Side-chain swaps in a nanobody against a DsrE family protein

The target is a DsrE family protein from Synergistales, and the sequence used here may be just one domain of it. The binder is a 125-residue nanobody that approaches two helical stretches and the loop residue following each. All structures and binding effects here come from computed models of the complex, not from measurement.

Target sequence: MSADTSGQLLVLWTSTERETVDNMVFLYTMNSKIKGWWEEVTLLIWGSTARLVAEDETIRENIQGFLENGIRVIACRKCAENLGVAEKLESMGIEVFYTGEFLTEWMKSGKALLSV

Starting nanobody: DVQLVESGGGLVQPGGSLRLSCAASGRISSHHAVGWFRQAPGKAREFVVAIITDNFTDDAVSLEGRFTISRDNAKNTVYLQINSLRPEDTAVYYCASPEPGKAGRLDKPENYKYWGQGTLVTVSS

Predicted structure:
């Protein structure tokens, strides 16, 4: 086995601007996994994007595609609770938990983070 | 379980076109990946193209865009359009799909669990 060129990517997703979501955030997140640019890809839903996921069917369909294609989707529980959407996100198969320590340790470990 | 059935193979002349179909039995998600592979006699199975949605496809660079994939979710069918056919395109073409939630990169056959039986495309002068 040659050198492992794969790695772990965390996409911290906070922007709700739809052209950016459709043409950058979702495009890069899916292609990163399906083209093998990153071995493990995680999308972290934090902020108003939690409401967008809960309320927009097209967005929900894209999240379903991520889950179906081996992308981990996680969400900040505190944010989701403040917005009243935690149960909806969980019903979609999204892991909802208190993500502050997770993000902190991710960044301190020096693993790749794309904040959008 | 998903069963995949390819159809549309046949004998064509160089420069011609052909459309292959991959029909899935049972319901599959509209976001479920489907890939096309081909295997010429005596060669390893080779990636051709894959689709999740029209916005998320991946194709082998060596095929120079001659292979176009599309999906009709109402018919539970994926199509492979092959244009400008060349003798080296002669192969058995297989459609395949990974286990849901366990997909990796789409150009690796080991990431696919369900495979059709194949359809033969012969390109002869």

Residues are numbered sequentially along each chain, not by an antibody scheme. On the target, the first stretch offers the hydrophobic F26, L27, M30 and I34 alongside N31, K33 and K35, and ends at G36. The second is more polar, with E61, N62, Q64, G65, L67, E68 and N69 leading to G70.

In the starting model, the nanobody's CDR1 lies along the second stretch. H31 rests on target E61 and G65 and makes a backbone hydrogen bond to N69, while H32 hydrogen-bonds to E68. From CDR2, I52 sits against target M30, I34 and N69, F56 covers L27 and M30, and D58 forms a salt bridge with K35. From CDR3, G101 and L106 make backbone-to-backbone hydrogen bonds with target E68 and I34 respectively. L106 also leans on I34, A103 on N69 and R105 on G36. Each step modifies the best design so far, the baseline, and is compared with it.

The first step, I52→S/F56→T in CDR2, is predicted to weaken binding greatly. The two original side chains cover the target's hydrophobic patch at L27, M30 and I34, and with small hydroxyl-bearing residues in their place the model finds no reliable docking arrangement. Loss of that nonpolar cover is the likely cause, though the blame cannot be divided between the swaps. The starting design remains the baseline.

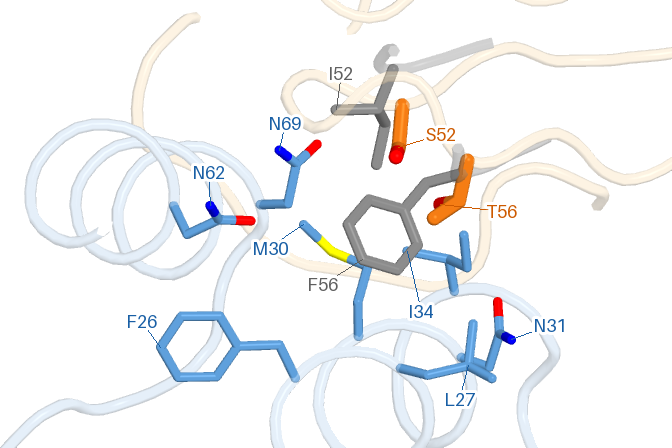
I52→S/F56→T laid onto the earlier pose near target L27, M30, I34 and N69, with old side chains gray, new ones orange and target residues blue. Each close-up shows one of several predicted models, with close polar atoms joined by dashes; the text counts only contacts that most of the models share.

The D58→Y/A103→P pair, in CDR2 and CDR3, is about neutral for predicted affinity. Tyrosine gives up the salt bridge to target K35 and lies against I34 and K35 instead. Proline loses the alanine's contact with target N69 and only grazes K33 and G70. Either both changes are minor or they cancel, and neither is kept.

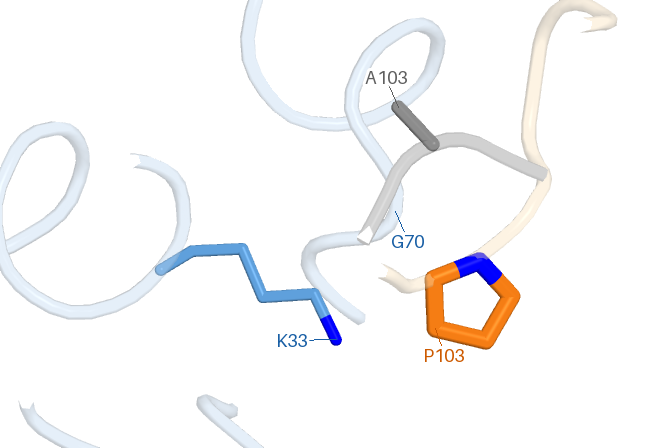
A103→P near target K33 and G70, with the old binder laid onto the new pose.

Upon A103→G alone, the complex is expected to form about as readily. The alanine's packing against target N69 gives way to glancing contact with K33, N69 and G70, so its methyl group appears to contribute little. The baseline is unchanged.

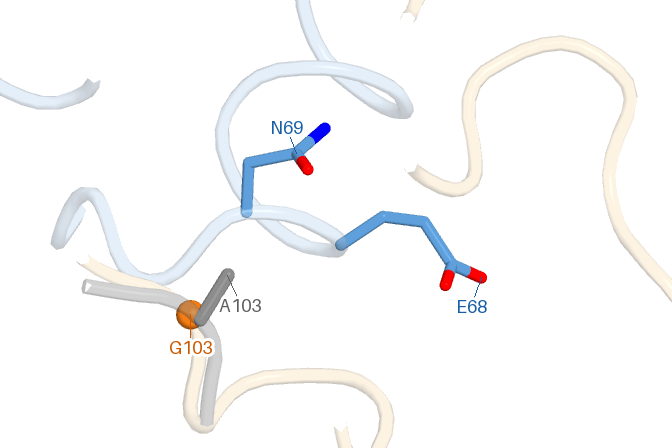
A103→G beside target E68 and N69.

I52→V in CDR2 seems to enhance affinity in the model. Valine keeps the contacts with target I34 and N69 but no longer reaches M30. The contacts alone do not explain why losing one should help; perhaps the shorter branched side chain fits more comfortably between the helices while staying hydrophobic. V52 is carried forward.

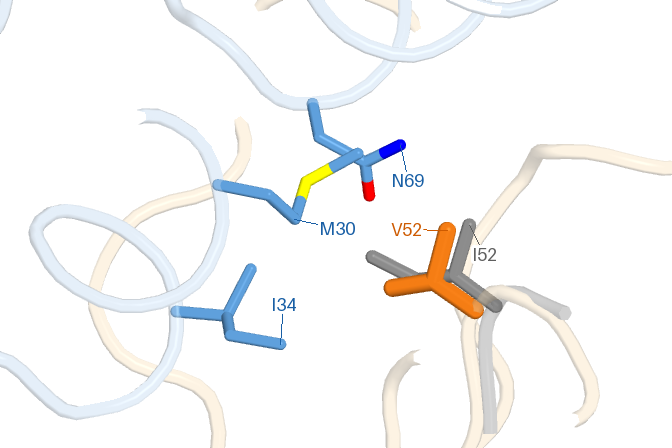
I52→V among target M30, I34 and N69.

V52→I/D58→Y leaves predicted binding roughly as it is. The restored isoleucine reaches target M30 again, and tyrosine again trades the K35 salt bridge for packing on I34 and K35. Elsewhere, binder H32 loses its hydrogen bond to target E68. Tyrosine may be offsetting the return to isoleucine, but the pair cannot establish that. The baseline keeps V52 and D58.

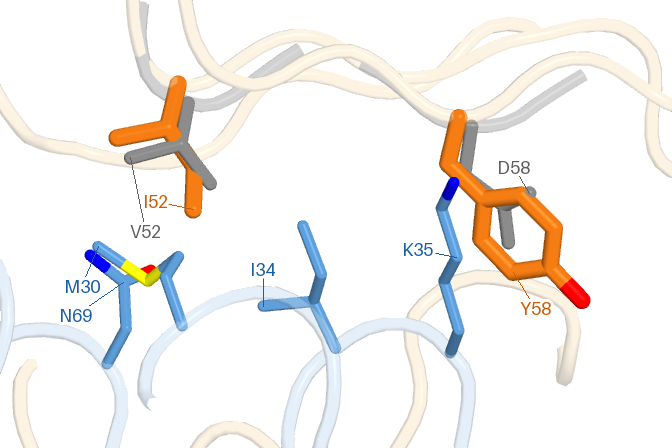
V52→I/D58→Y with target M30, I34, K35 and N69.

The H32→I substitution in CDR1 enhances computed affinity. Histidine offers a hydrogen bond to target E68, whereas isoleucine packs against both E68 and N69. Its neighbors gain too: binder H31 now contacts target Q64, and binder A33 makes a backbone hydrogen bond to N69. A plausible reading is that isoleucine seats the loop more closely on the helix, and that this outweighs an exposed polar bond competing with water. I32 joins the baseline.

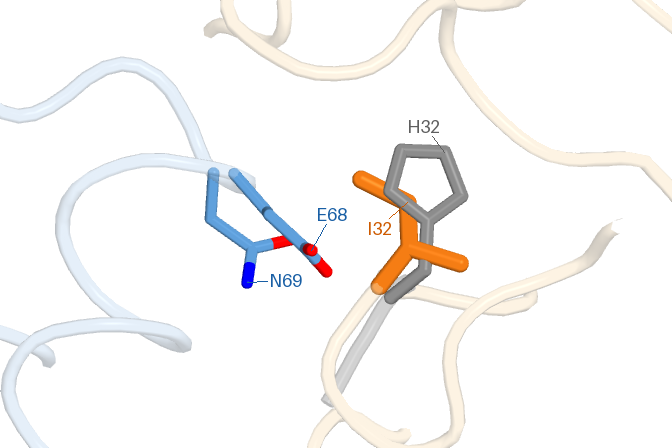
H32→I against target E68 and N69.

Upon A103→G in this new background, the modelled complex forms about as readily as before. Glycine only brushes target K33, E68, N69 and G70, and binder H31 loses its contact with Q64. Neither that loss nor the missing methyl seems to matter much, and the swap is not kept.

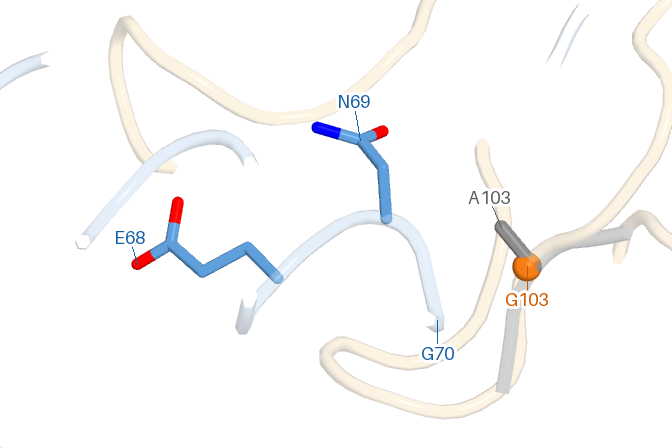
A103→G near target E68, N69 and G70.

G104→Q in CDR3 appears to diminish predicted affinity sharply. The glycine makes only faint contact with target K33 and I34, and glutamine retains a faint contact with K33, so the contacts hardly account for so large a drop. Glycine can adopt backbone angles and fit spaces that other residues cannot, and the loop may depend on that here. G104 stays.

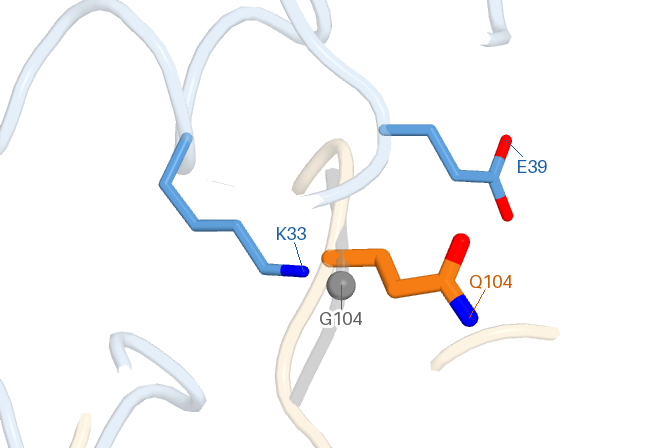
G104→Q with target K33 and E39.

D58→L in CDR2 leaves modelled binding essentially as it is. Leucine cannot pair with the charge on target K35, but it packs against that residue, whose long side chain is mostly hydrocarbon. The salt bridge thus looks replaceable, though this replacement brings no clear gain and is set aside.

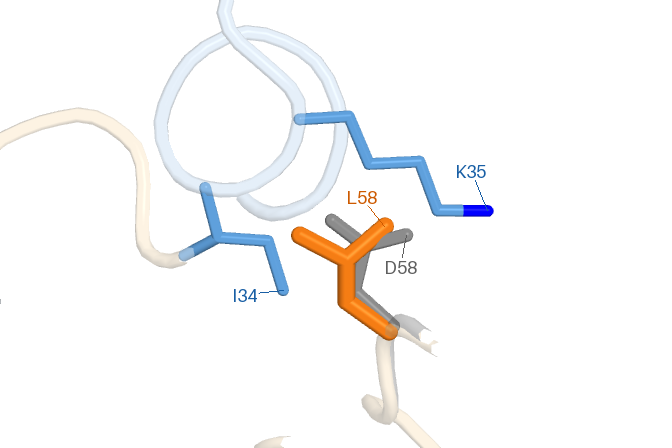
D58→L beside target I34 and K35.

The L106→F substitution in CDR3 greatly reduces predicted affinity. Phenylalanine still packs on target I34, but the backbone hydrogen bond to that residue disappears, and binder I32 comes away from target E68. The larger, rigid ring probably keeps the main chain from approaching closely enough, with effects that reach CDR1. The baseline retains leucine.

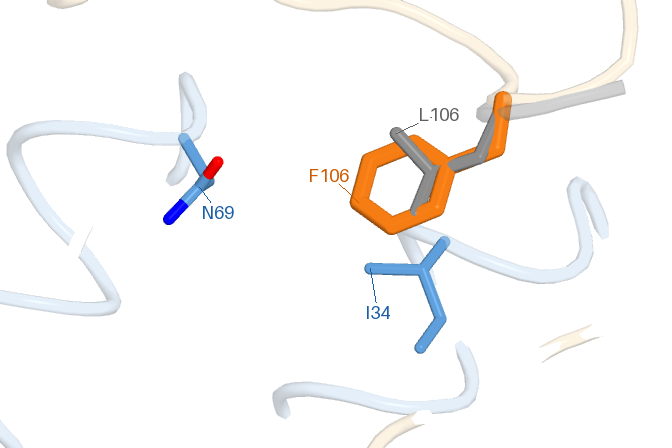
L106→F near target I34 and N69.

Upon A33→P/L106→M, in CDR1 and CDR3, the complex is expected to form far less readily. Methionine preserves both the packing and the backbone bond at target I34. Proline, which has no amide hydrogen to donate, loses the backbone bond to target N69 and scarcely contacts it. CDR2 shifts as well: V52 leaves target I34 and N69, F56 picks up I34, and D58 rests on K35 without its salt bridge. Proline is the more obvious suspect, but neither swap is tested alone, and both are dropped.

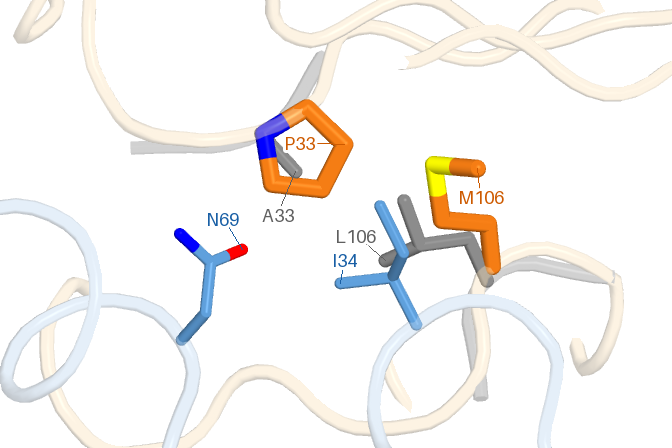
A33→P/L106→M with target I34 and N69.

H31→Q/G104→W, again in CDR1 and CDR3, seems to diminish modelled affinity severely. In the baseline, H31 lies across target E61, Q64 and G65 and bonds through its backbone to N69, while G104 skims K33 and I34. The variant has no dependable pose from which to read new contacts. Since glutamine at 104 is already very costly, tryptophan could be enough to explain this, which leaves the effect of H31→Q unknown. Neither is kept.

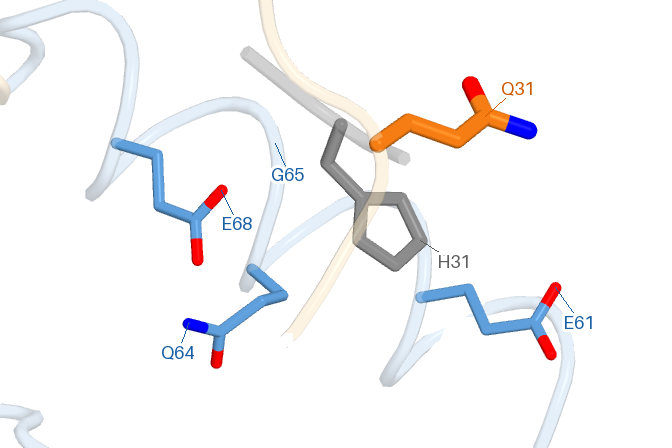
H31→Q laid onto the earlier pose, with target E61, Q64, G65 and E68.

F56→K in CDR2 is predicted to weaken binding. In this baseline the ring covers target F26, L27 and M30, whereas lysine makes no consistent contact with the target. Binder V52 also shifts, gaining target M30 and losing N69. A flexible, charged side chain is presumably a poor partner for this hydrophobic patch, and F56 stays.

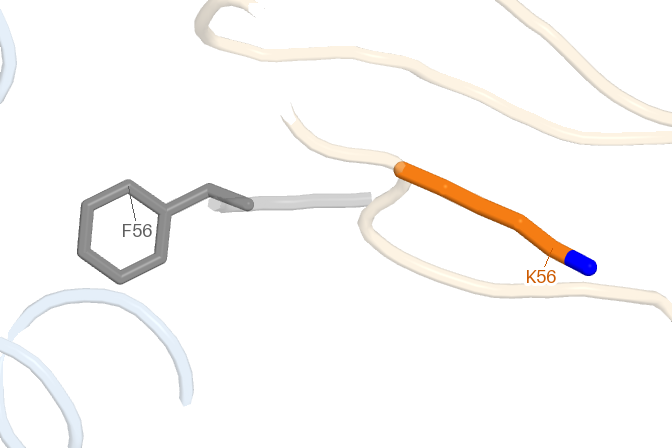
F56→K, with the old binder laid onto the new pose and no target residue close enough to be drawn.

The D58→V/A103→G pair, in CDR2 and CDR3, enhances predicted affinity. Valine replaces the salt bridge with packing on target I34 and K35, while glycine gives up packing on N69 and lightly touches K33, N69 and G70. Because A103→G is neutral both times it is tried alone, valine is the likelier source of the gain, although it is never tested separately and the two may cooperate. Hydrophobicity cannot be the whole explanation, since leucine at 58 is neutral and tyrosine reaches the same target residues without a clear gain in its pairs. Valine's compact shape may matter. Both swaps enter the baseline.

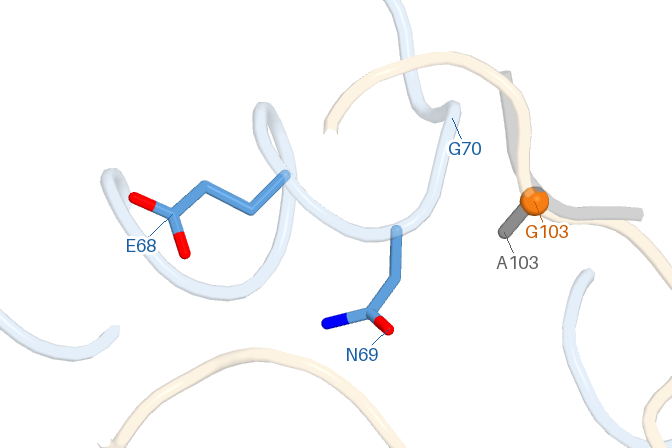
A103→G near target E68, N69 and G70.

Upon G101→Y in CDR3, the complex is computed to form about as readily. Tyrosine keeps the backbone bond to target E68, adds a hydrogen bond to Q64, and packs on L67 and E68. There is evidently room for a ring in the model, but the added contacts bring no clear benefit, for reasons they do not reveal. The baseline keeps G101.

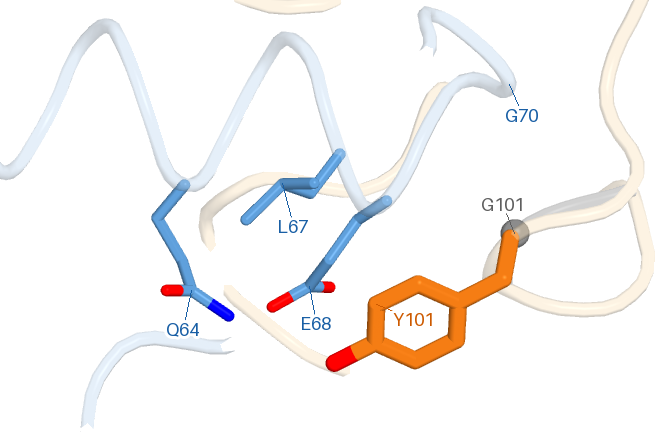
G101→Y with target Q64, L67, E68 and G70.

G103→Y/L106→F in CDR3 appears to diminish predicted affinity drastically. The baseline's G103 grazes target K33, N69 and G70, and L106 holds I34 through both backbone and side chain; the variant cannot be placed on the target with confidence. L106→F is very damaging by itself, so this says little about tyrosine at 103. Both swaps are discarded.

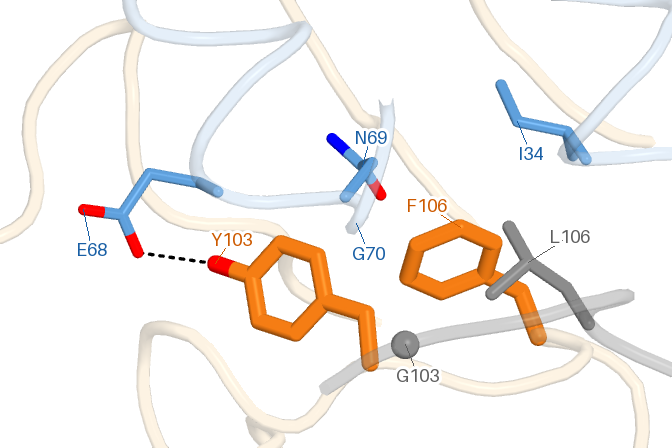
G103→Y/L106→F with target I34, E68, N69 and G70.

The best design overall carries H32→I/I52→V/D58→V/A103→G. It is predicted to bind far better than the start, and its interface is modelled with confidence.

Final nanobody: DVQLVESGGGLVQPGGSLRLSCAASGRISSHIAVGWFRQAPGKAREFVVAIVTDNFTVDAVSLEGRFTISRDNAKNTVYLQINSLRPEDTAVYYCASPEPGKGGRLDKPENYKYWGQGTLVTVSS

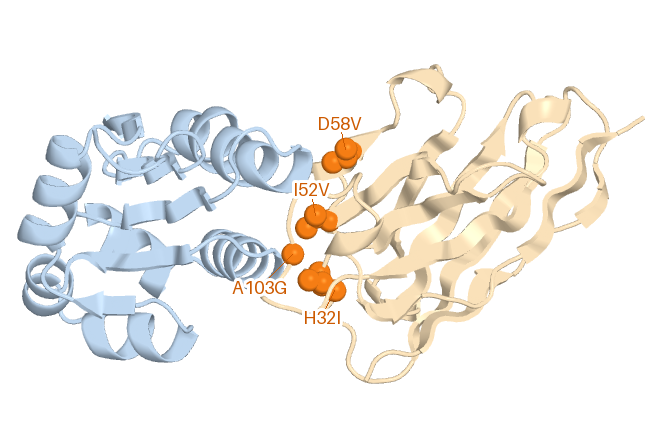
The whole final complex, with the target pale blue, the binder pale orange and the side chains that differ from the start as orange spheres.

On the target's first stretch, the predictions favor hydrophobic cover of the right size. That means phenylalanine at binder 56 over target L27 and M30, valine at 52 against I34 and N69, and leucine at 106 on I34. They also favor valine at 58 against target I34 and K35, seen together with glycine at 103, and do not require a salt bridge there.

On the more polar second stretch, they favor isoleucine at binder 32 against target E68, amid hydrogen bonds made largely by the main chain. Binder H31 and A33 bond through the backbone to target N69, as G101 does to E68, and S29 adds a hydrogen bond to E68. H31 also lies over target E61, Q64 and G65, while CDR3 is secured near the other helix by the L106 backbone bond to I34 and by R105 resting on G36.

Binder position 101 tolerates a ring and 103 does well enough with alanine or glycine, but the models favor keeping glycine at 104. They argue against lysine at 56, small polar residues at 52 and 56 together, an aromatic ring at 106 and, less certainly, proline at 33. Throughout, predicted binding seems to depend more on a close fit that preserves the backbone hydrogen bonds than on extra side-chain contacts.